# Side-chain replacements in a nanobody against UPF0102 protein COB53_04335

Target, UPF0102 protein COB53_04335 from unclassified Elusimicrobiota (possibly one domain): MFVEGVVSVQSGRDGEAFAEQFLTGKGWRILARNWRSAGAEVDLVGRDGETLVFVEVKLRTSNTFGTAAAAVGRVKQRKIIRASIGYIRKISHDGPIRFDVIAIDGKVVNHIPDAFRAEGYTL

Starting nanobody: QVQLQESGGGLVQAGGSLRLSCAASGTTVSTETMGWYRQAPGKERELVAGIFIYDLLYYADSVKGRFTISRDNAKNTVYLQMNSLKPEDTAVYYCAVMRRRRGTSSLVVDYWGQGTQVTVSS

Predicted complex (target, then binder):
């Protein structure tokens, strides 16, 4: 049974819709949604100024703060990094990149910029 | 036509509080995505607090724990309670209605208020 708070975000699609609204409200440009490459998927690809940002959206069903930032394990991080290489090549991006998490934890939105890095990978 | 009227700005000493109000006409605040933006001199407007779909609340890291956005549907008004104010909070504050672009979840600001000045002295 899921705990429903003030916000009725019940699916990954609802969380991604919110994240897009939130990021564009901050001035980001959204470039891709559900980008798939190399057997992996990135929820959102956006541009924060000059930086190309790959975003994972994590949905929590409890009204608890403070734990959603740890939601992306190393296996998922590797998958996101793999998929990002495909997008970087597609658009021939030659600039900074970043991997962000948006964690929806009950009523509160936590945007965690630079949540993990592609250290040890060839990009 | 949507109109947004901000009030409640002014001069306050550091550590003080202000409550901004945004009275809306031509729309219903309970069905809108609404936010408070601020613009310090020489800087771009930045979103500091917002009420999004599913009543999800956002606060910029710089104001988290000090600012509270809320709305009163009976008065068709959105508020920004600003506590523990700091000189770096000095800016013109704008109320905004944001709406989705053509079949996407991306937002644009569709209507801005006129702005209200907040000045925090040290």
């Amino acid at each position: 049974m899921f705990v429903e708070g003030v916000v009725s975000v019940q699916s990954g699609r609802d969380g991604e819709a919110f994240a897009e609204q939130f990021l564009t409200g901050k001035g980001w440009r959204i470039l891709a949604r559900n980008w798939r490459s190399a057997g992996a998927e990135v929820d959102l690809v956006g541009r924060d100024g000059e930086t190309l940002v790959f975003v994972e959206v994590k949905l929590r069903t409890s009204n608890t703060f403070g734990t959603a930032a740890a939601a992306v394990g190393r296996v998922k991080q590797r998958k996101i990094i793999r998929a990002s290489i495909g997008y970087i090549r597609k658009i021939s991006h030659d600039g900074p990149i970043r991997f962000d998490v948006i964690a929806i934890d009950g009523k509160v939105v936590n945007h965690i910029p630079d949540a993990f890095r592609a250290e040890g990978y060839t990009l | 036509q949507v109109q947004l009227q901000e009030s409640g700005g002014g001069l306050v000493q550091a550590g003080g509080s202000l409550r901004l109000s945004c009275a809306a006409s031509g729309t219903t605040v309970s069905t809108e995505t609404m936010g408070w933006y601020r613009q310090a001199p020489g800087k771009e407007r930045e979103l500091v607090a917002g009420i999004f779909i599913y009543d999800l609340l956002y606060y910029a890291d710089s104001v988290k724990g000090r600012f509270t956005i809320s709305r009163d549907n009976a008065k068709n008004t959105v508020y920004l309670q600003m506590n523990s104010l700091k000189p770096e909070d000095t800016a013109v504050y704008y109320c905004a209605v944001m709406r989705r672009r053509r079949g996407t979840s991306s937002l644009v600001v569709d209507y801005w208020g006129q702005g209200t000045q907040v000045t925090v002295s040290s």

The site centered on a helical stretch of the target, D14 to K26. The binder's CDR2 lay against target F18, Q21 and F22 and reached K107 and V109, while its CDR3 met target A17, E20, Q21 and T24. Numbering is sequential along each chain, without an antibody scheme.

All structures and binding changes here were computed, not measured. Each variant was built on and compared with the template, the best design up to that point.

## Y54R

Predicted affinity following Y54R was essentially unchanged. In CDR2, arginine preserved the tyrosine's contact with target V7 and added a salt bridge to target D14. Exposed charge pairs often barely repay the cost of shedding water, which may have applied here. The template kept Y54.

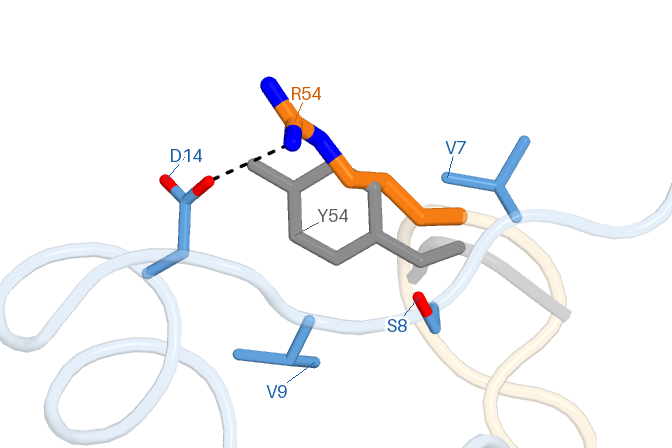
Y54R near target V7 and D14, with the old side chain gray, the new one orange and target residues blue. Throughout, dashed lines are the polar contacts of just the one model drawn; the discussion ignores those that don't recur across predictions.

## S106G

S106G yielded a binder predicted to grip the target far less firmly. This CDR3 serine had hydrogen-bonded to target E20 through both backbone and side chain, and rested against E20 and T24. The variant could not be placed reliably, perhaps because glycine removed the hydroxyl and loosened the loop. S106 stayed.

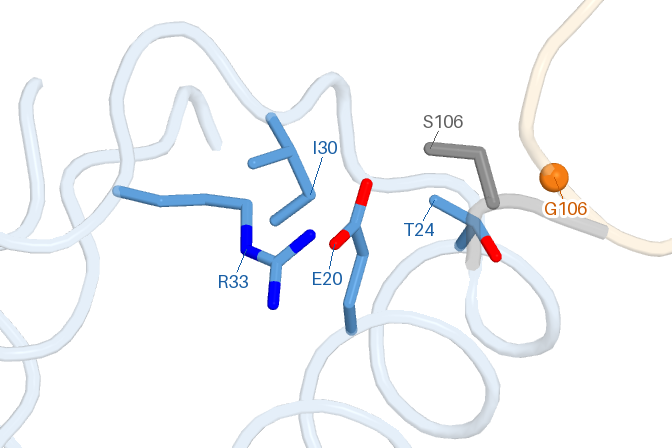
S106G with target E20, T24, I30 and R33.

## T104E

Relative to the template, T104E seemed in the model to strongly disfavor complex formation. The CDR3 threonine had only grazed target E20 and R33. Glutamate might have been repelled by E20, but no dependable pose emerged to test this. It was dropped.

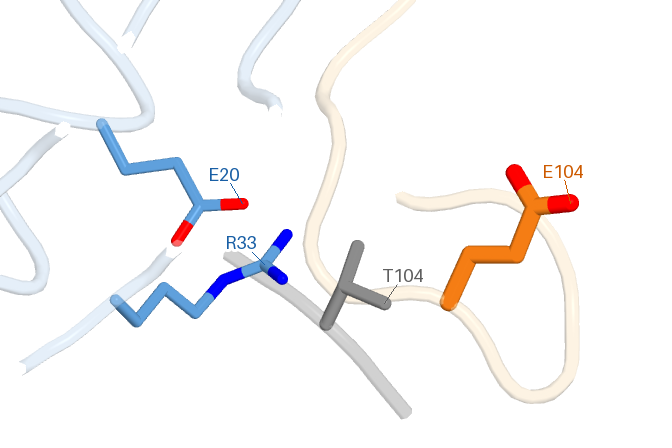
T104E laid onto the template's pose, near target E20 and R33.

## D55E and L56M

In the D55E/L56M variant, predicted recognition of the target was better. The longer acid at CDR2 position 55 settled against target K107, which aspartate had only brushed. Leucine 56 had touched target F18, K107 and V109; methionine kept F18 and K107, left V109, and reached V9, I104 and V108. Its flexible chain plausibly suited this largely nonpolar patch, though neither replacement was tested alone. The pair entered the template.

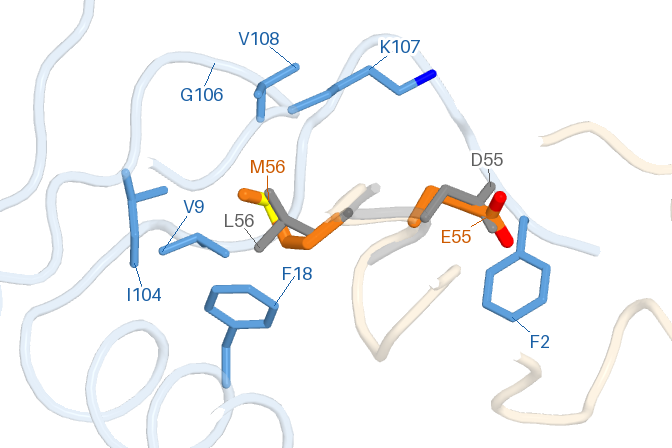
D55E and L56M with target V9, F18, I104, K107 and V108.

## R101G

The computed binding call for R101G was a loss. Neither residue at this CDR3 position made lasting contact with the target. However, binder S105 traded its packing against target A17 and E20 for hydrogen bonds to E20 and R33, and binder S106 lost its packing against E20. The effect was probably indirect, through loop shape. R101 stayed.

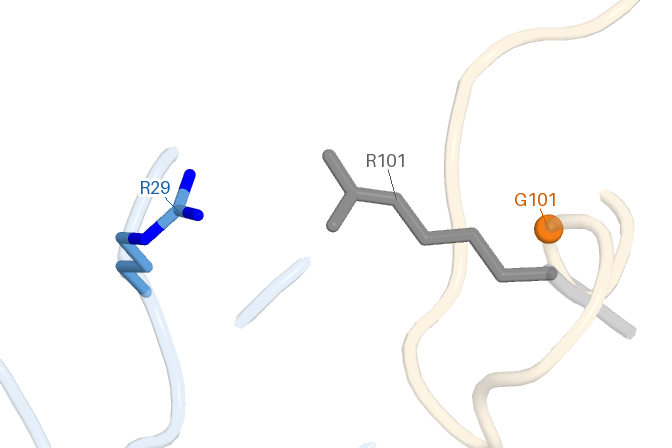
R101G with target R29.

## S105G

The S105G variant was predicted to be a much weaker binder than the template. The CDR3 serine had sat against target A17 and E20, whereas the glycine variant had no trustworthy placement. Lost surface contact and a more mobile backbone could both have contributed. It was discarded.

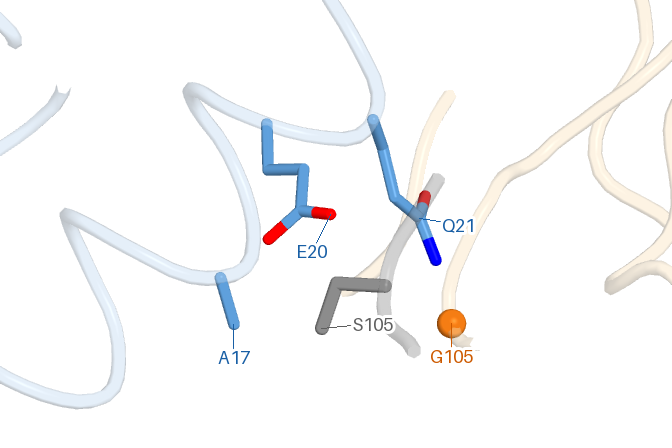
S105G laid onto the template's pose, beside target A17, E20 and Q21.

## F52Y and Y54L

Modelled affinity following F52Y and Y54L was far lower. Binder F52 had nestled against target F18, Q21 and F22. In this template, binder Y54 touched target S8, V9 and D14 and hydrogen-bonded to D14. The pair added a hydroxyl beside aromatic rings and removed one beside an acid. Either could have hurt, but the pose was too uncertain to say. Neither was kept.

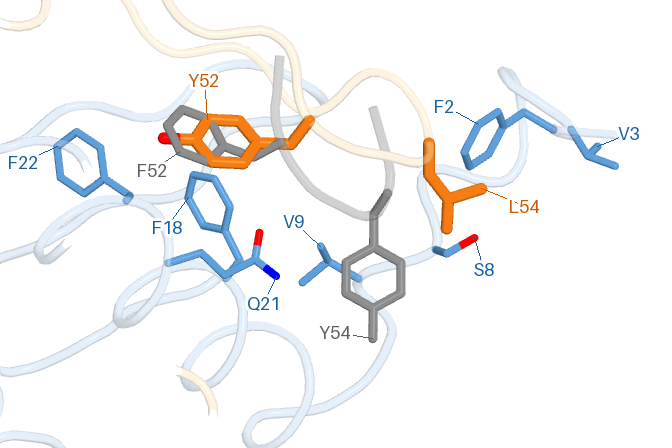
F52Y and Y54L laid onto the template's pose, with target S8, V9, F18, Q21 and F22.

## F52M and I53V

F52M with I53V gave a binder expected to hold the target much less firmly. Both original CDR2 residues had contacted target F18 and Q21, with F52 also meeting F22. Losing a ring and shortening its neighbor may have left this surface poorly covered, although no reliable complex was obtained and the effects could not be separated. The template stood.

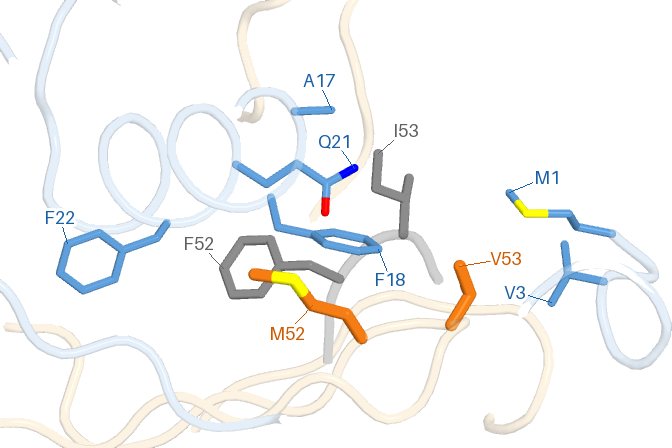
F52M and I53V with target A17, F18, Q21 and F22.

## I53F and L57P

Together, I53F and L57P were predicted to strongly disfavor complex formation. Binder I53 had lain against target F18 and Q21, and the backbone of binder L57 had hydrogen-bonded to those of target K107 and V109. Proline has no amide hydrogen to donate, and phenylalanine could have crowded the helix. With no credible pose, both explanations remained open. The pair was dropped.

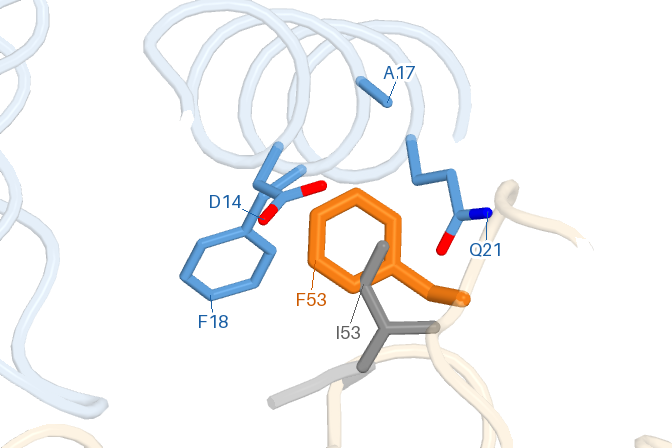
I53F with target D14, A17, F18 and Q21.

## Y58H and R100L

In the Y58H/R100L variant, modelled recognition was far poorer. Y58 in CDR2 had covered target F22, K26 and V109, while R100 in CDR3 had only skimmed target Q21. The smaller histidine might have covered less, or leucine might have reshaped CDR3; the binder's position was too doubtful to tell. Neither was retained.

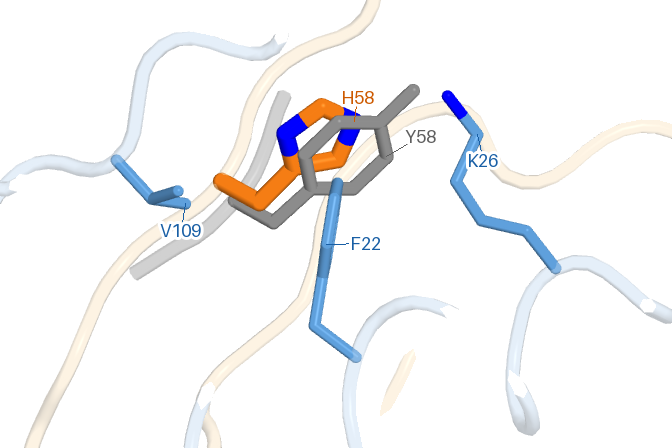
Y58H with target F22, K26 and V109.

## S105Y

The predicted call for S105Y was a gain. Tyrosine contacted target A17 and E20, as serine had, but offered a broad ring to lay on the helix. Elsewhere, binder L47 met target G25, the binder's I53 backbone hydrogen-bonded to target Q21, and binder T104 settled against target R33. This suggested better seating of the whole nanobody. The variant became the template.

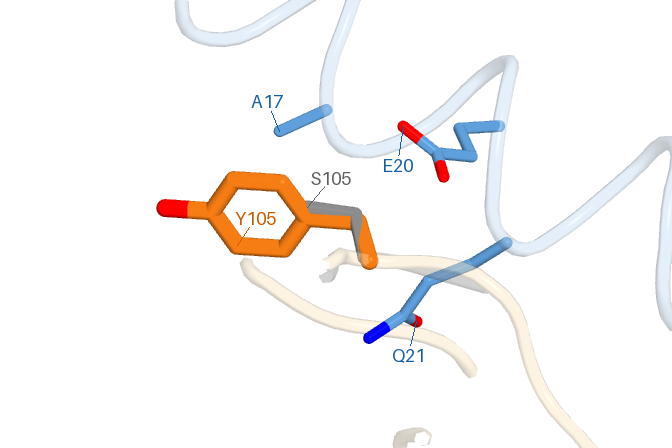
S105Y with target A17, E20 and Q21.

## Y105R

The Y105R variant was computed to be a far weaker binder than the template. Arginine still touched target A17 and E20 but formed no salt bridge, and the new contacts of binder L47, I53 and T104 disappeared. Considering serine and glycine too, the position appeared to favor a flat, uncharged ring over mere length, and to tolerate flexibility poorly. Y105 stayed.

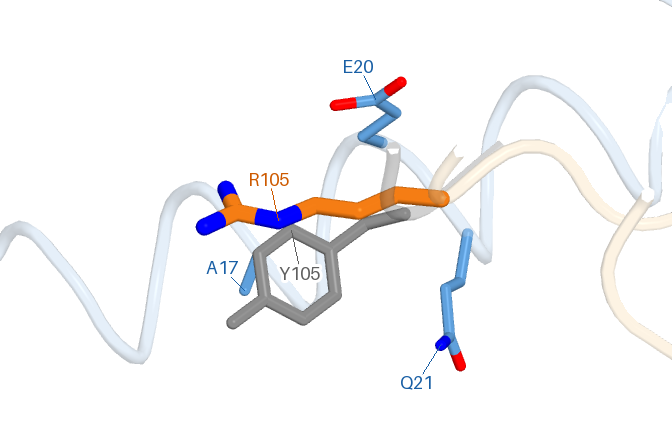
Y105R with target A17, E20 and Q21.

## T33F

Predicted affinity following T33F was higher. The CDR1 threonine had scarcely reached target Q21, whereas phenylalanine pressed against it, probably filling a gap. Binder framework residue K64 gained a hydrogen bond to the target's V109 backbone, while binder Y54 lost a backbone hydrogen bond to target K107. F33 was carried forward.

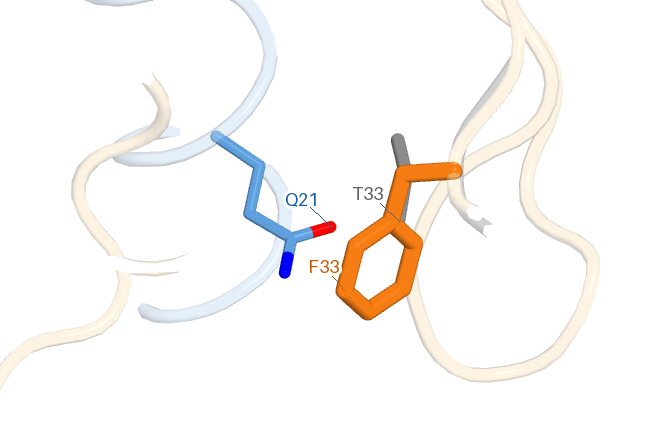
T33F with target Q21.

## I53S

I53S yielded a binder with a much weaker predicted grip. Serine kept the backbone hydrogen bond to target Q21 and added one from its hydroxyl, but gave up isoleucine's packing against target A17, F18 and Q21. Binder Y58 also lost contact with target K26. Well-fitted nonpolar bulk apparently mattered more than the extra bond. I53 stayed.

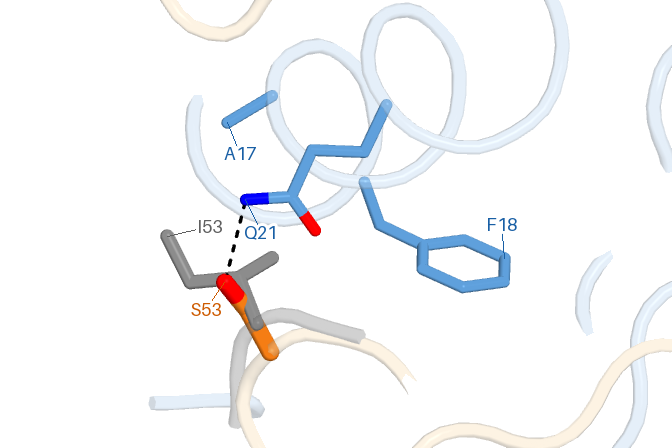
I53S with target A17, F18 and Q21.

## L107H

Relative to the template, L107H appeared to disfavor the modelled complex. The CDR3 leucine had leaned on target Q21 and made a backbone hydrogen bond to target T24; histidine merely grazed T24. Binder M98 picked up target Q21 and T24, and binder M56 met target I104, but binder L47, Y58 and K64 lost contacts with target G25, K26 and V109, respectively. The polar ring seemingly shifted the binder's seating. It was dropped.

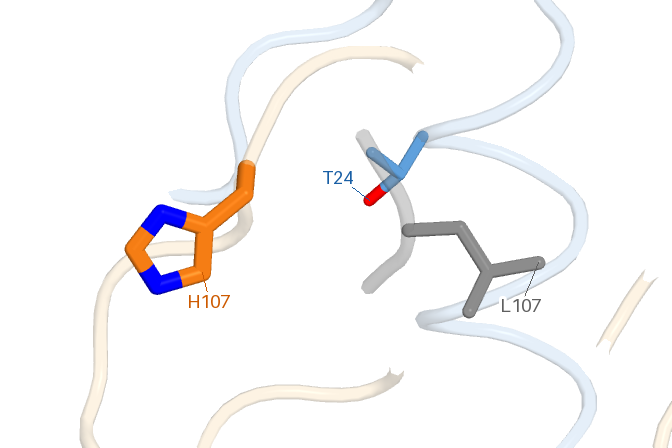
L107H near target T24, with the old binder laid onto the new pose.

## S106N

In the S106N variant, predicted recognition was poorer. Asparagine touched target T24 and I30 but lost serine's hydrogen bonds and packing with target E20, and binder T104 left target R33. Together with the glycine result, this suggested that a compact hydroxyl side chain best suited E20. The template kept S106.

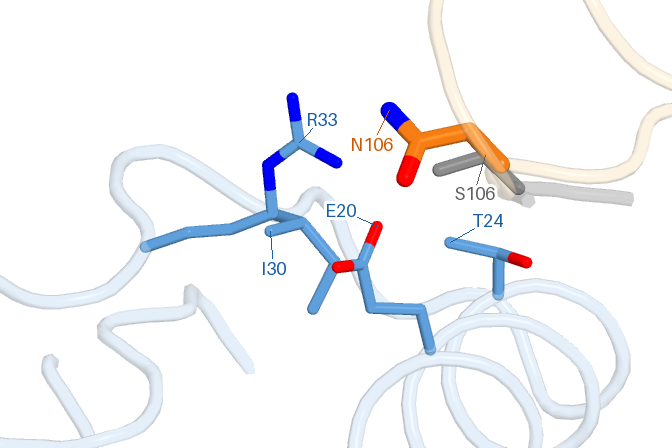
S106N with target E20, T24, I30 and R33.

## Final design and target preferences

The best design carried T33F, D55E, L56M and S105Y. It was predicted to bind far better than the start, with moderate confidence in the modelled interface.

Final nanobody: QVQLQESGGGLVQAGGSLRLSCAASGTTVSTEFMGWYRQAPGKERELVAGIFIYEMLYYADSVKGRFTISRDNAKNTVYLQMNSLKPEDTAVYYCAVMRRRRGTYSLVVDYWGQGTQVTVSS

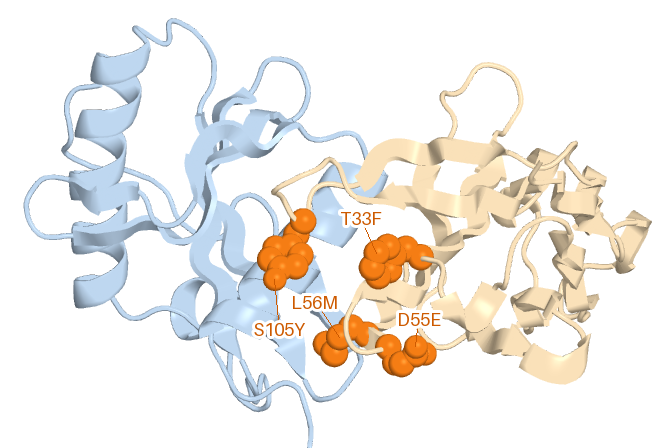
The final complex, with the target pale blue, the binder pale orange and side chains differing from the start as orange spheres.

The predictions favored covering the target's helix with closely fitting, uncharged side chains. Target Q21 was central, surrounded by binder F33, F52, I53 and L107. Aromatic rings were preferred at binder positions 33 and 105, the latter over target A17 and E20, and aliphatic side chains at 53 and 107. Serine suited binder position 106, where it hydrogen-bonded to target E20.

Near target V9, F18 and K107, the model favored binder E55 and M56 as a pair. Binder F52 and Y58 covered target F22 and seemed worth preserving, as did the L57 backbone, although these positions were changed only in combinations.

The predictions argued against glycine at binder positions 101, 105 and 106, glutamate at 104, arginine at 105, and polar substitutes for I53 or L107. An added salt bridge or hydrogen bond did not by itself improve predicted binding, and variants that traded packing for hydrogen bonds fared worse.